# Substitutions in an antibody Fv against an Rrf2 family regulator

The target is an Rrf2 family transcriptional regulator from Candidatus Marinimicrobia.

Target sequence (residues unprefixed): MIQVTKAGEYGLRALAYLVNQGPGVKVSIAEISQARQIPEPYLRKLLKPLIQKGILVSIRGVAGGVMVGRPLEEITFLEVIEALEGPINLNTCLVHNETCQFIGDCGMHPVWIEAQEAMFKILGGKTLNALLDPH

Starting Fv (heavy chain H:, light chain L:, each numbered sequentially): VH: EVQLVESGGGLVQPGGSLRLSCAASGYTLGTYYINWVRQAPGKGLEWVGDILYYFGTTNYNQNFKDRFTISRDKSKNTAYLQMNSLRAEDTAVYYCARRLYPGSPASGFAYWGQGTLVTVSS VL: DIQMTQSPSSLSASVGDRVTITCRASESVSDLLDDYLNWFQQKPGKAPKLLIYSADNLQSGVPSRFSGSGSGTDFTLTISSLQPEDFATYYCHQSYSVTEAFGQGTKVEIK

Predicted starting complex, target first:
């Protein structure tokens, strides 16, 4: 079964908190940790790929923290999930074709491609605006 | 391929002004900190200032207080260094530089332009 | 502002020598996210080249004879076996403060 890992789930929870603080609002690691019940060492590990990809920006100084790095409408769920989980593949044959002895003659390979493209279309079409609380 | 290209250097008289440009190609400047660093002939590196490109937030070396301004034009994928009230000691090669990771000020300057020479003399 | 002091200002060494350069910050350049200390190599007429970022991370394409260590206020760049192409000037750089700074540089010369 395909599912988001613990890292992805906690990363999305932390990001949802940040998103709801507003654009350009800096939030400390301690505040996110307390608000979302994520231990600070683990939270730092989760945030690092988001910072490296520019989804978040790390703000320097004694009262350092993070903020959302781009407009919410420009950040897709797909890029967030891939930053947290790595590349998404529905089947190993979509990663390394040589792992399937039937590649090239496999009727299922095209079906997996189509399914994965459909998933990428949905996740790539949804942005972090979806994480905003209704007001 | 990632490239930064500085332009706008040249000879200027004391008290004059110049605007340097840092144009990026091969990527968008996005959420990168774009930095200006200078080096006077025979001297060490001196950090001039930065801009968080998307938000336009700037920081400056206090030695350039009120004389230098960093800005950007998002439509041109370009950052600028406006230098006013130039003095002989501002003679230097001016580099723009980009960090390795977009959102991380702890990642060092992995990408540098070729530099543009500014000469301030009568 | 955070003052960055490199030691020594210059040194003479032979090919094969182990070289150590230190960088001291006037206050901590580390927080819970990172160590904001970077090392650069510069040869005459060239732009600086990033060697080490975040105190101890080797930049892509940099030989493994280069290493960085330290945290807080005291940092070290080590070249385990000096090569002819390593004769250059080395700079530390702090990016912790919103007003960043370089050390004064360390010139490594052939003996």
């Amino acid at each position: 079964m395909i599912q988001v890992t613990k890292a992805g789930e906690y990363g999305l929870r932390a990001l949802a908190y940040l998103v709801n603080q507003g654009p350009g609002v800096k939030v400390s690691i301690a505040e996110i940790s307390q608000a979302r019940q994520i231990p600070e060492p683990y939270l730092r590990k989760l945030l690092k790929p988001l910072i490296q990809k520019g989804i978040l920006v790390s703000i320097r100084g004694v009262a350092g923290g993070v903020m959302v790095g781009r407009p919410l409408e420009e950040i897709t769920f797909l890029e967030v999930i891939e930053a947290l989980e790595g590349p998404i593949n529905l089947n190993t044959c979509l990663v390394h074709n040589e792992t399937c002895q039937f590649i090239g003659d496999c009727g299922m390979h095209p079906v997996w491609i189509e399914a994965q493209e459909a998933m990428f279309k949905i996740l790539g079409g949804k942005t972090l605006n979806a994480l905003l609380d209704p007001h | 391929e990632v490239q930064l290209v500085e332009s706008g250097g040249g000879l200027v008289q004391p008290g004059g002004s110049l605007r340097l440009s840092c144009a990026a190609s091969g990527y968008t400047l996005g959420t990168y900190y774009i930095n200006w660093v200078r080096q006077a002939p025979g001297k060490g590196l001196e950090w001039v200032g930065d801009i968080l490109y998307y938000f336009g937030t700037t920081n400056y070396n206090q030695n350039f207080k009120d004389r230098f301004t960093i800005s950007r034009d998002k439509s041109k994928n370009t950052a600028y260094l406006q230098m006013n009230s130039l003095r002989a000691e501002d003679t230097a090669v001016y580099y723009c530089a980009r960090r390795l990771y977009p959102g991380s000020p702890a990642s060092g300057f992995a990408y540098w332009g070729q530099g543009t020479l500014v000469t301030v003399s009568s | 502002d955070i003052q960055m002091t490199q030691s020594p200002s210059s040194l003479s060494a032979s090919v094969g020598d182990r070289v150590t350069i230190t960088c001291r910050a006037s206050e901590s350049v580390s927080d819970l996210l990172d160590d904001y200390l970077n090392w650069f190599q510069q040869k005459p007429g060239k732009a600086p080249k990033l060697l080490i970022y975040s105190a101890d991370n080797l930049q892509s394409g940099v030989p493994s004879r280069f290493s960085g260590s330290g945290s807080g206020t005291d940092f070290t760049l080590t070249i385990s076996s000096l090569q002819p192409e390593d004769f250059a000037t080395y700079y530390c750089h702090q990016s912790y403060s919103v007003t960043e700074a370089f050390g004064q540089g360390t010139k490594v010369e052939i003996k």

All structures and substitution effects here are inferred from computational predictions, not measured.

## Y to F at position H:101 and P to R at position H:102

This pair of substitutions appears detrimental to predicted binding. In the starting design, our first template, these CDR-H3 residues rest against the target, H:Y101 on Q52 and H:P102 on G54. The candidate cannot be placed reliably, so its contacts are unknown. Losing the tyrosine hydroxyl could matter, as could trading a rigid proline for a long, charged arginine.

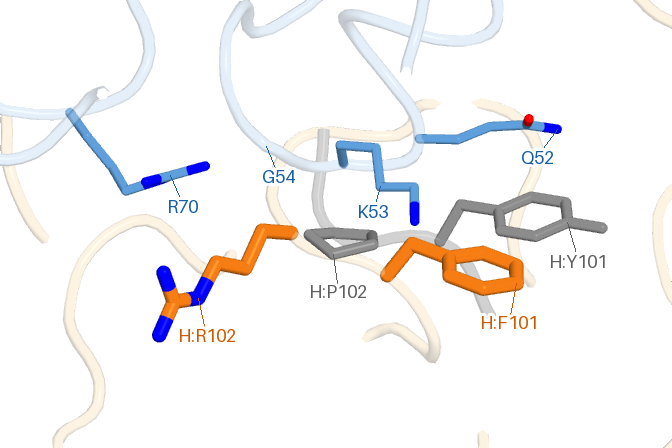
Y to F at H:101 and P to R at H:102 near Q52, K53, G54 and R70, with old side chains gray, new ones orange and target residues blue. Throughout, dashed lines are the polar contacts of just the one model drawn; the description keeps to bonds found in a majority of the models.

## F to L at position H:55, Y to W at position H:101 and S to K at position L:95

Swapped into the template, these changes are predicted to impair binding. Beforehand, H:F55 in CDR-H2 lies against M67 and G69, H:Y101 meets Q52, and the backbone of L:S95 in CDR-L3 hydrogen-bonds to R60. No dependable arrangement emerges afterwards. Lysine near the positive R60 is a plausible liability, but either aromatic replacement could also hurt.

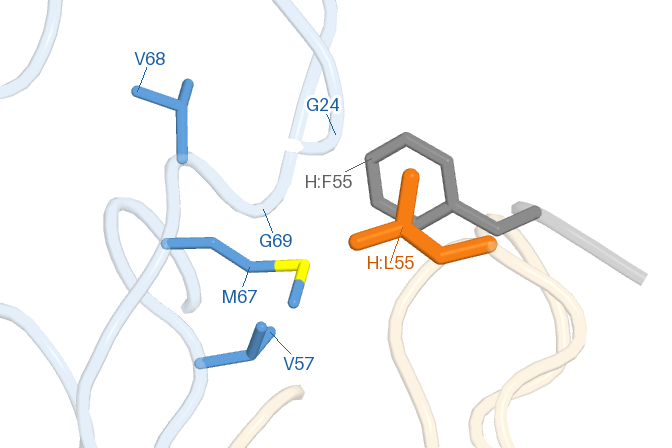
F to L at H:55, beside V57, M67 and G69.

## F to Y at position H:55 and P to A at position H:105

Under these substitutions, modelled binding is better. H:Y55 keeps the M67 contact, exchanges G69 for G24 and V57, and hydrogen-bonds to the V68 backbone, which phenylalanine's side chain cannot do.

In CDR-H3, H:P105 rested on S58 and R60, whereas H:A105 forms backbone hydrogen bonds with them. Removing the proline ring frees an amide and may let the loop settle. The H:G103 and L:S97 backbones also gain bonds to S58 and R60, respectively. Either substitution could be responsible, and both enter the template.

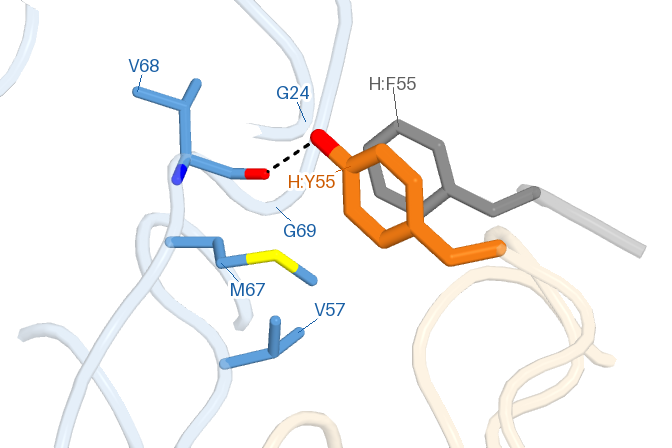
F to Y at H:55, among G24, V57, M67 and V68.

## P to D at position H:102, G to S at position H:103 and A to P at position H:105

This variant is predicted to bind less avidly than the template. H:P102 lay across Q52, K53 and G54, while aspartate finds no lasting partner. H:S103 retains glycine's backbone pairing with S58 and adds contacts with I51 and V57. However, proline at H:105 trades backbone hydrogen bonds for packing, and H:T31 and H:Y55 lose V57. The losses seem to outweigh the gains.

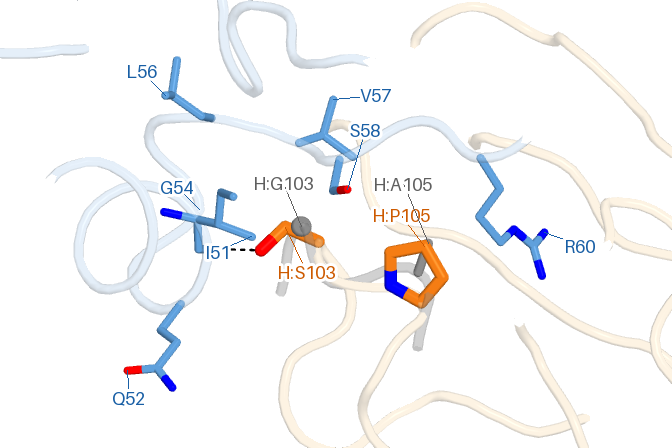
G to S at H:103 and A to P at H:105, with I51, V57, S58 and R60.

## Y to W at position H:33

Bearing this CDR-H1 substitution, the Fv is predicted to bind less strongly. Like tyrosine, tryptophan hydrogen-bonds to the S58 backbone, and its larger ring also reaches I59. These contacts do not explain the decline, a reminder that touching more of the target need not help. H:Y33 stays.

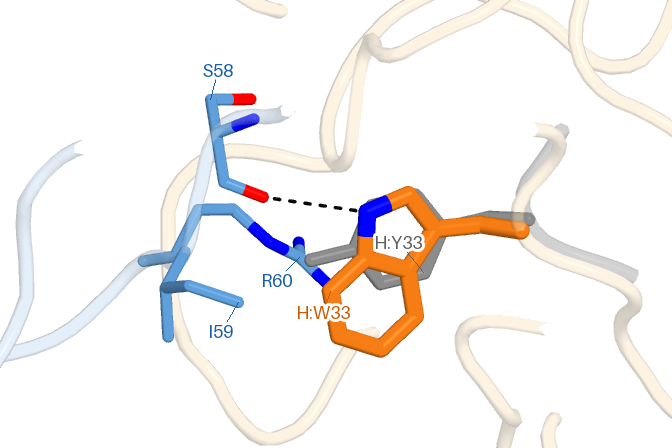
Y to W at H:33, next to S58, I59 and R60.

## G to N at position H:103 and S to I at position H:104

Together, these substitutions appear severely detrimental to predicted binding. In the template, H:G103 pairs backbone to backbone with S58, and H:S104 only grazes I51 and S58. The candidate has no trustworthy placement. Backbone pairing requires a close approach, which larger side chains may obstruct.

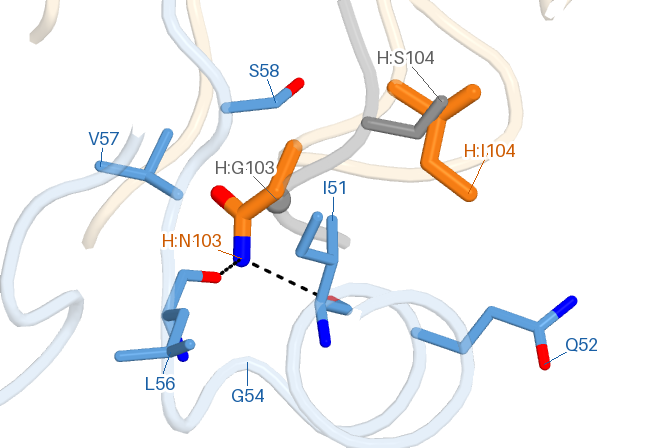
G to N at H:103 and S to I at H:104, near I51, V57 and S58.

## D to F at position H:50 and R to K at position H:99

Introduced into the template, this pair sharply impairs computed binding. H:D50 had formed a salt bridge with R60, while H:R99 held a like charge nearby. The new complex is too uncertain to inspect. Phenylalanine removes the negative charge and lysine keeps the positive one, probably making the site less welcoming to R60.

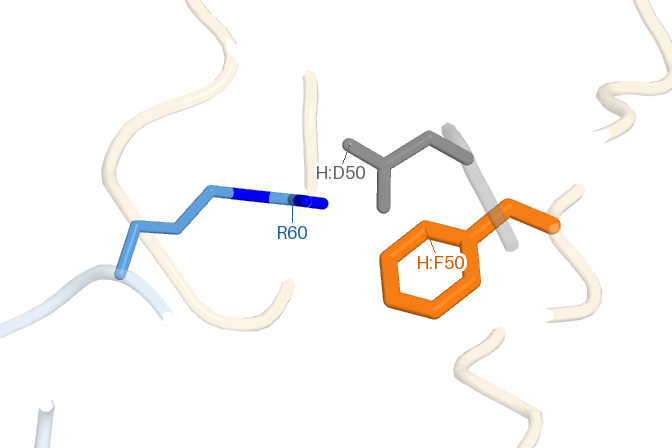
D to F at H:50, with R60.

## D to N at position H:50 and L to W at position L:33

With these substitutions, predicted binding is worse. In CDR-L1, L:L33 touched R44, whereas tryptophan spreads across I29, R44, L47, K48, I51, S58 and V66. Yet neutral H:N50 loses the R60 salt bridge, the Fv shifts, and H:Y33 loses its bond to S58. Broad new packing may not repay the loss of specific polar contacts, though either change could drive the shift.

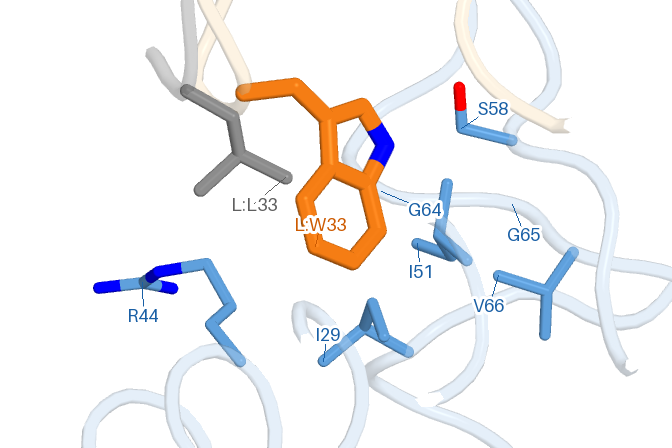
L to W at L:33 near I29, R44, I51 and V66, with the old binder laid onto the new pose.

## Y to V at position H:33, P to D at position H:102 and V to H at position L:98

This candidate is expected to bind far less avidly than the template. The original residues serve separate patches: H:Y33 bonds to S58, H:P102 covers Q52 through G54, and L:V98 leans on R60. With no credible placement afterwards, blame cannot be divided, although valine lacks both tyrosine's reach and its hydroxyl.

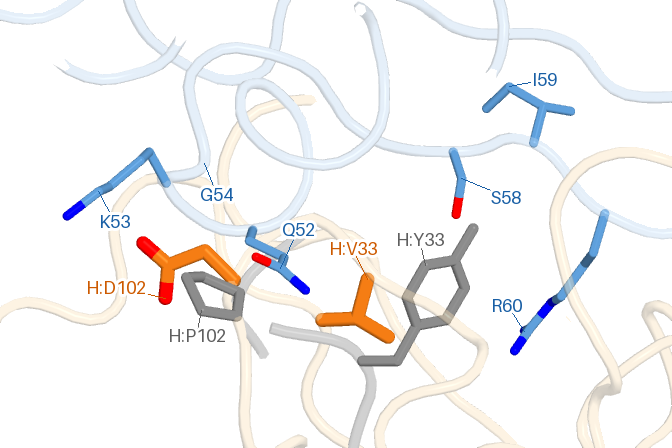
P to D at H:102 and Y to V at H:33, with Q52, K53, G54 and S58.

## T to P at position L:99

Carrying this proline, the Fv is predicted to bind more strongly. Neither residue makes steady contact with the target, and the L:S97 backbone bond to R60 disappears, so the contacts offer no explanation. Proline restricts the backbone and may favor a useful CDR-L3 shape. L:P99 joins the template.

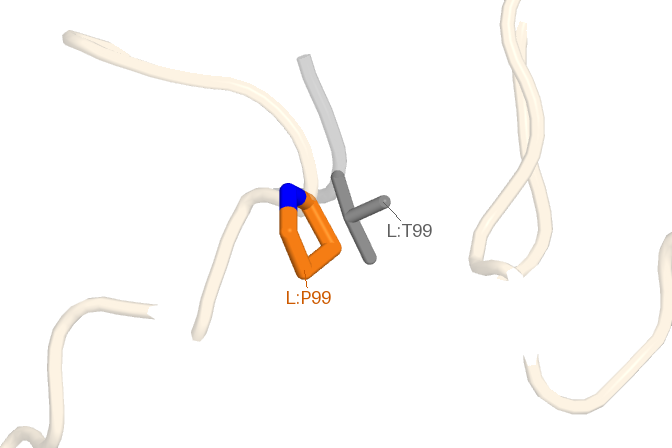
T to P at L:99, with no target residue close enough to draw.

## L to R at position H:52 and S to Y at position L:95

These substitutions appear highly detrimental to modelled binding. H:L52 had made a hydrophobic contact with V57, and the L:S95 backbone had bonded to R60. Where their replacements sit is uncertain. Arginine would bring charge to a nonpolar contact, and tyrosine could crowd R60.

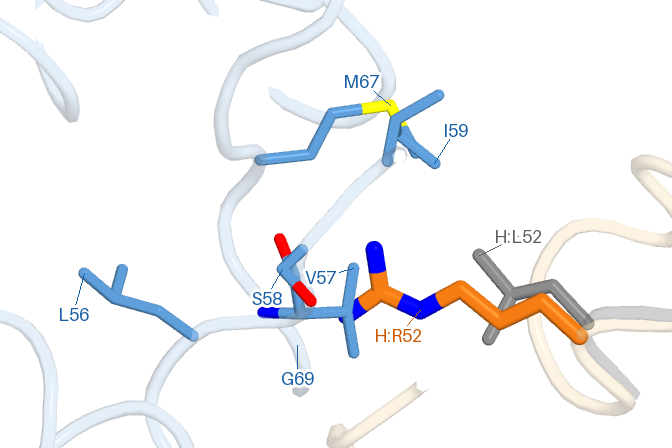
L to R at H:52 near V57, I59 and M67, with the variant laid onto the earlier design's pose.

## S to K at position L:95

Placed alone in the template, this change greatly impairs predicted binding. Serine's bond to R60 uses its backbone, so the side chain might seem free to vary, yet lysine leaves no reliable complex. Charge repulsion may contribute, while crowding would fit both the lysine and tyrosine candidates.

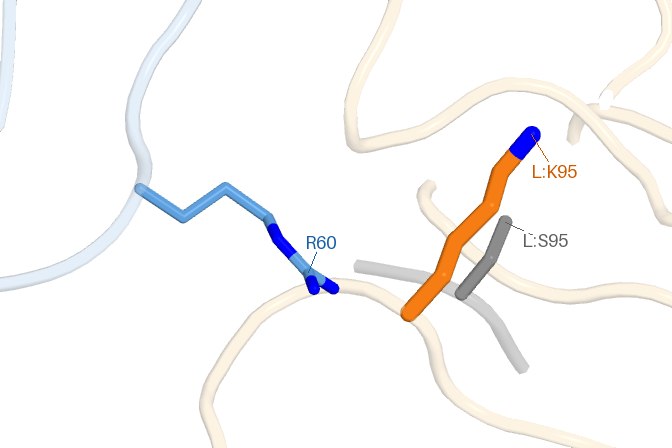
S to K at L:95, beside R60.

## T to I at position H:57 and Y to L at position L:96

Under this pair, computed binding is better. H:T57 in CDR-H2 had no stable contact, while isoleucine brushes I59 and M67, nonpolar neighbors that should suit it. Position L:96 only skims R60 before and after. Such light contacts make any explanation tentative. Both substitutions are carried forward.

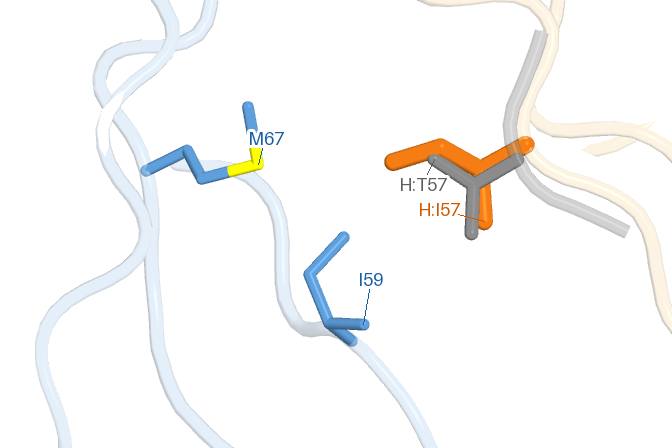
T to I at H:57, alongside I59 and M67.

## I to T at position H:57 and Y to F at position H:101

The resulting variant is expected to bind less avidly than the template. Threonine still grazes I59 but loses M67, and H:F101 rests on Q52 as tyrosine did. The result fits a benefit from isoleucine, but H:F101 also featured in an earlier unfavorable candidate, so the missing hydroxyl may matter too.

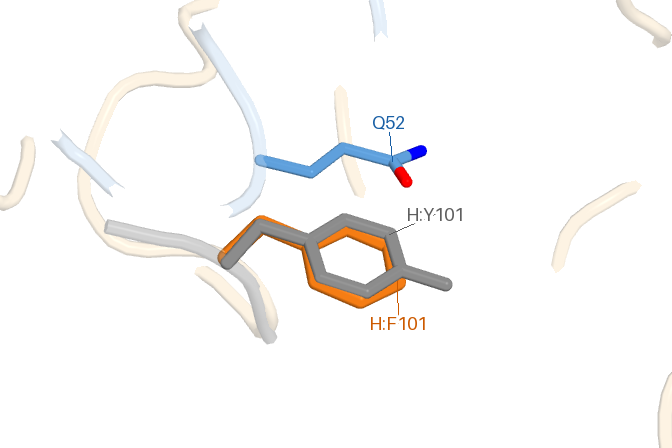
Y to F at H:101, next to Q52.

## Y to V at position H:54, A to S at position H:106 and E to D at position L:100

Bearing these substitutions, the Fv is predicted to bind more strongly. Valine at H:54 gives up tyrosine's packing against P71 for a faint touch on G69. H:S106 just reaches R60, where alanine had no steady contact. L:D100 keeps the R60 salt bridge without glutamate's packing, and H:G103 gains a backbone pairing with I51. The shorter side chains may let the loops seat better, though no change is isolated. All three enter the template.

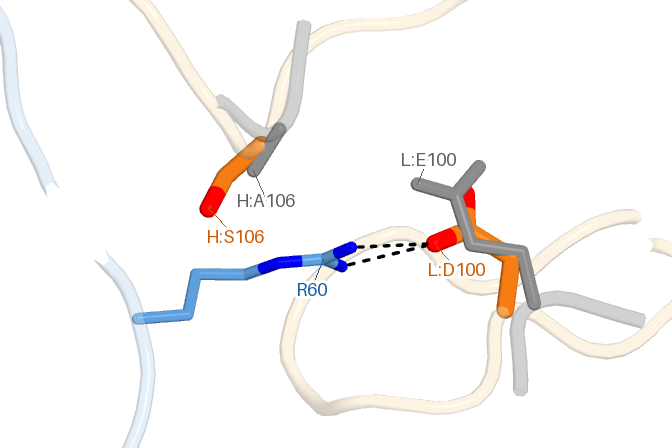
E to D at L:100 and A to S at H:106, around R60.

## Y to W at position H:33 and Q to L at position L:59

This combination appears inconsequential for predicted binding, and the template stands. H:W33 again keeps the S58 bond and adds I59, which H:I57 now also presses against. Position L:59 in CDR-L2 has no steady target contact with either residue. Tryptophan alone was unfavorable earlier, and either the updated template or L:L59 could account for the difference.

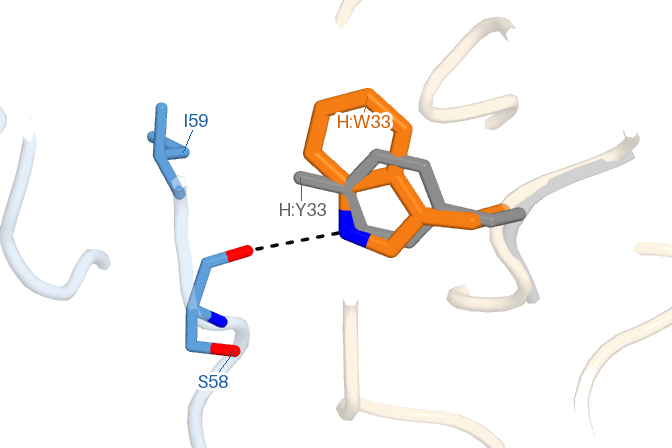
Y to W at H:33, with S58 and I59.

## The final design and what the target favors

The best design is predicted to bind far better than the start. It carries H:V54, H:Y55, H:I57, H:A105, H:S106, L:L96, L:P99 and L:D100.

Final sequence: VH: EVQLVESGGGLVQPGGSLRLSCAASGYTLGTYYINWVRQAPGKGLEWVGDILYVYGITNYNQNFKDRFTISRDKSKNTAYLQMNSLRAEDTAVYYCARRLYPGSASSGFAYWGQGTLVTVSS VL: DIQMTQSPSSLSASVGDRVTITCRASESVSDLLDDYLNWFQQKPGKAPKLLIYSADNLQSGVPSRFSGSGSGTDFTLTISSLQPEDFATYYCHQSLSVPDAFGQGTKVEIK

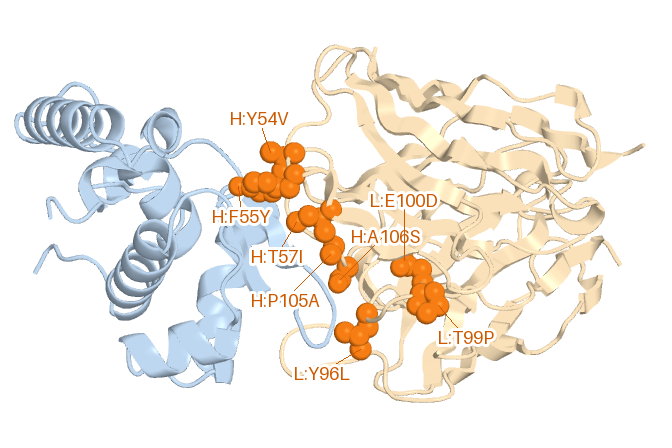
The whole final complex, with the target pale blue, the binder pale orange and side chains that differ from the start as orange spheres.

The predictions favor an acidic, uncrowded site for R60, with aspartates at H:50 and L:100, a small serine at L:95 and valine packing at L:98. They also favor a compact CDR-H3 whose backbone can bond to I51, S58 and R60, through glycine at H:103 and alanine at H:105. Beside these, H:Y101 and H:P102 cover the Q52 to G54 stretch.

The V57 and M67 patch suits nonpolar side chains at H:52 and H:57, plus a tyrosine at H:55 that can both pack and hydrogen-bond. H:T31 adds packing, H:Y33 bonds to S58, and CDR-L1 meets the target's helix with L:L32, L:L33 and a salt bridge from L:D34 to K48. Proline is favored at L:99 despite making no steady contact.

The clearest predicted liability is lysine at L:95, and tryptophan at H:33 offers no advantage. Combined substitutions argue, less directly, against removing the H:50 charge, adding charge at H:52 or H:102, and enlarging H:103 and H:104.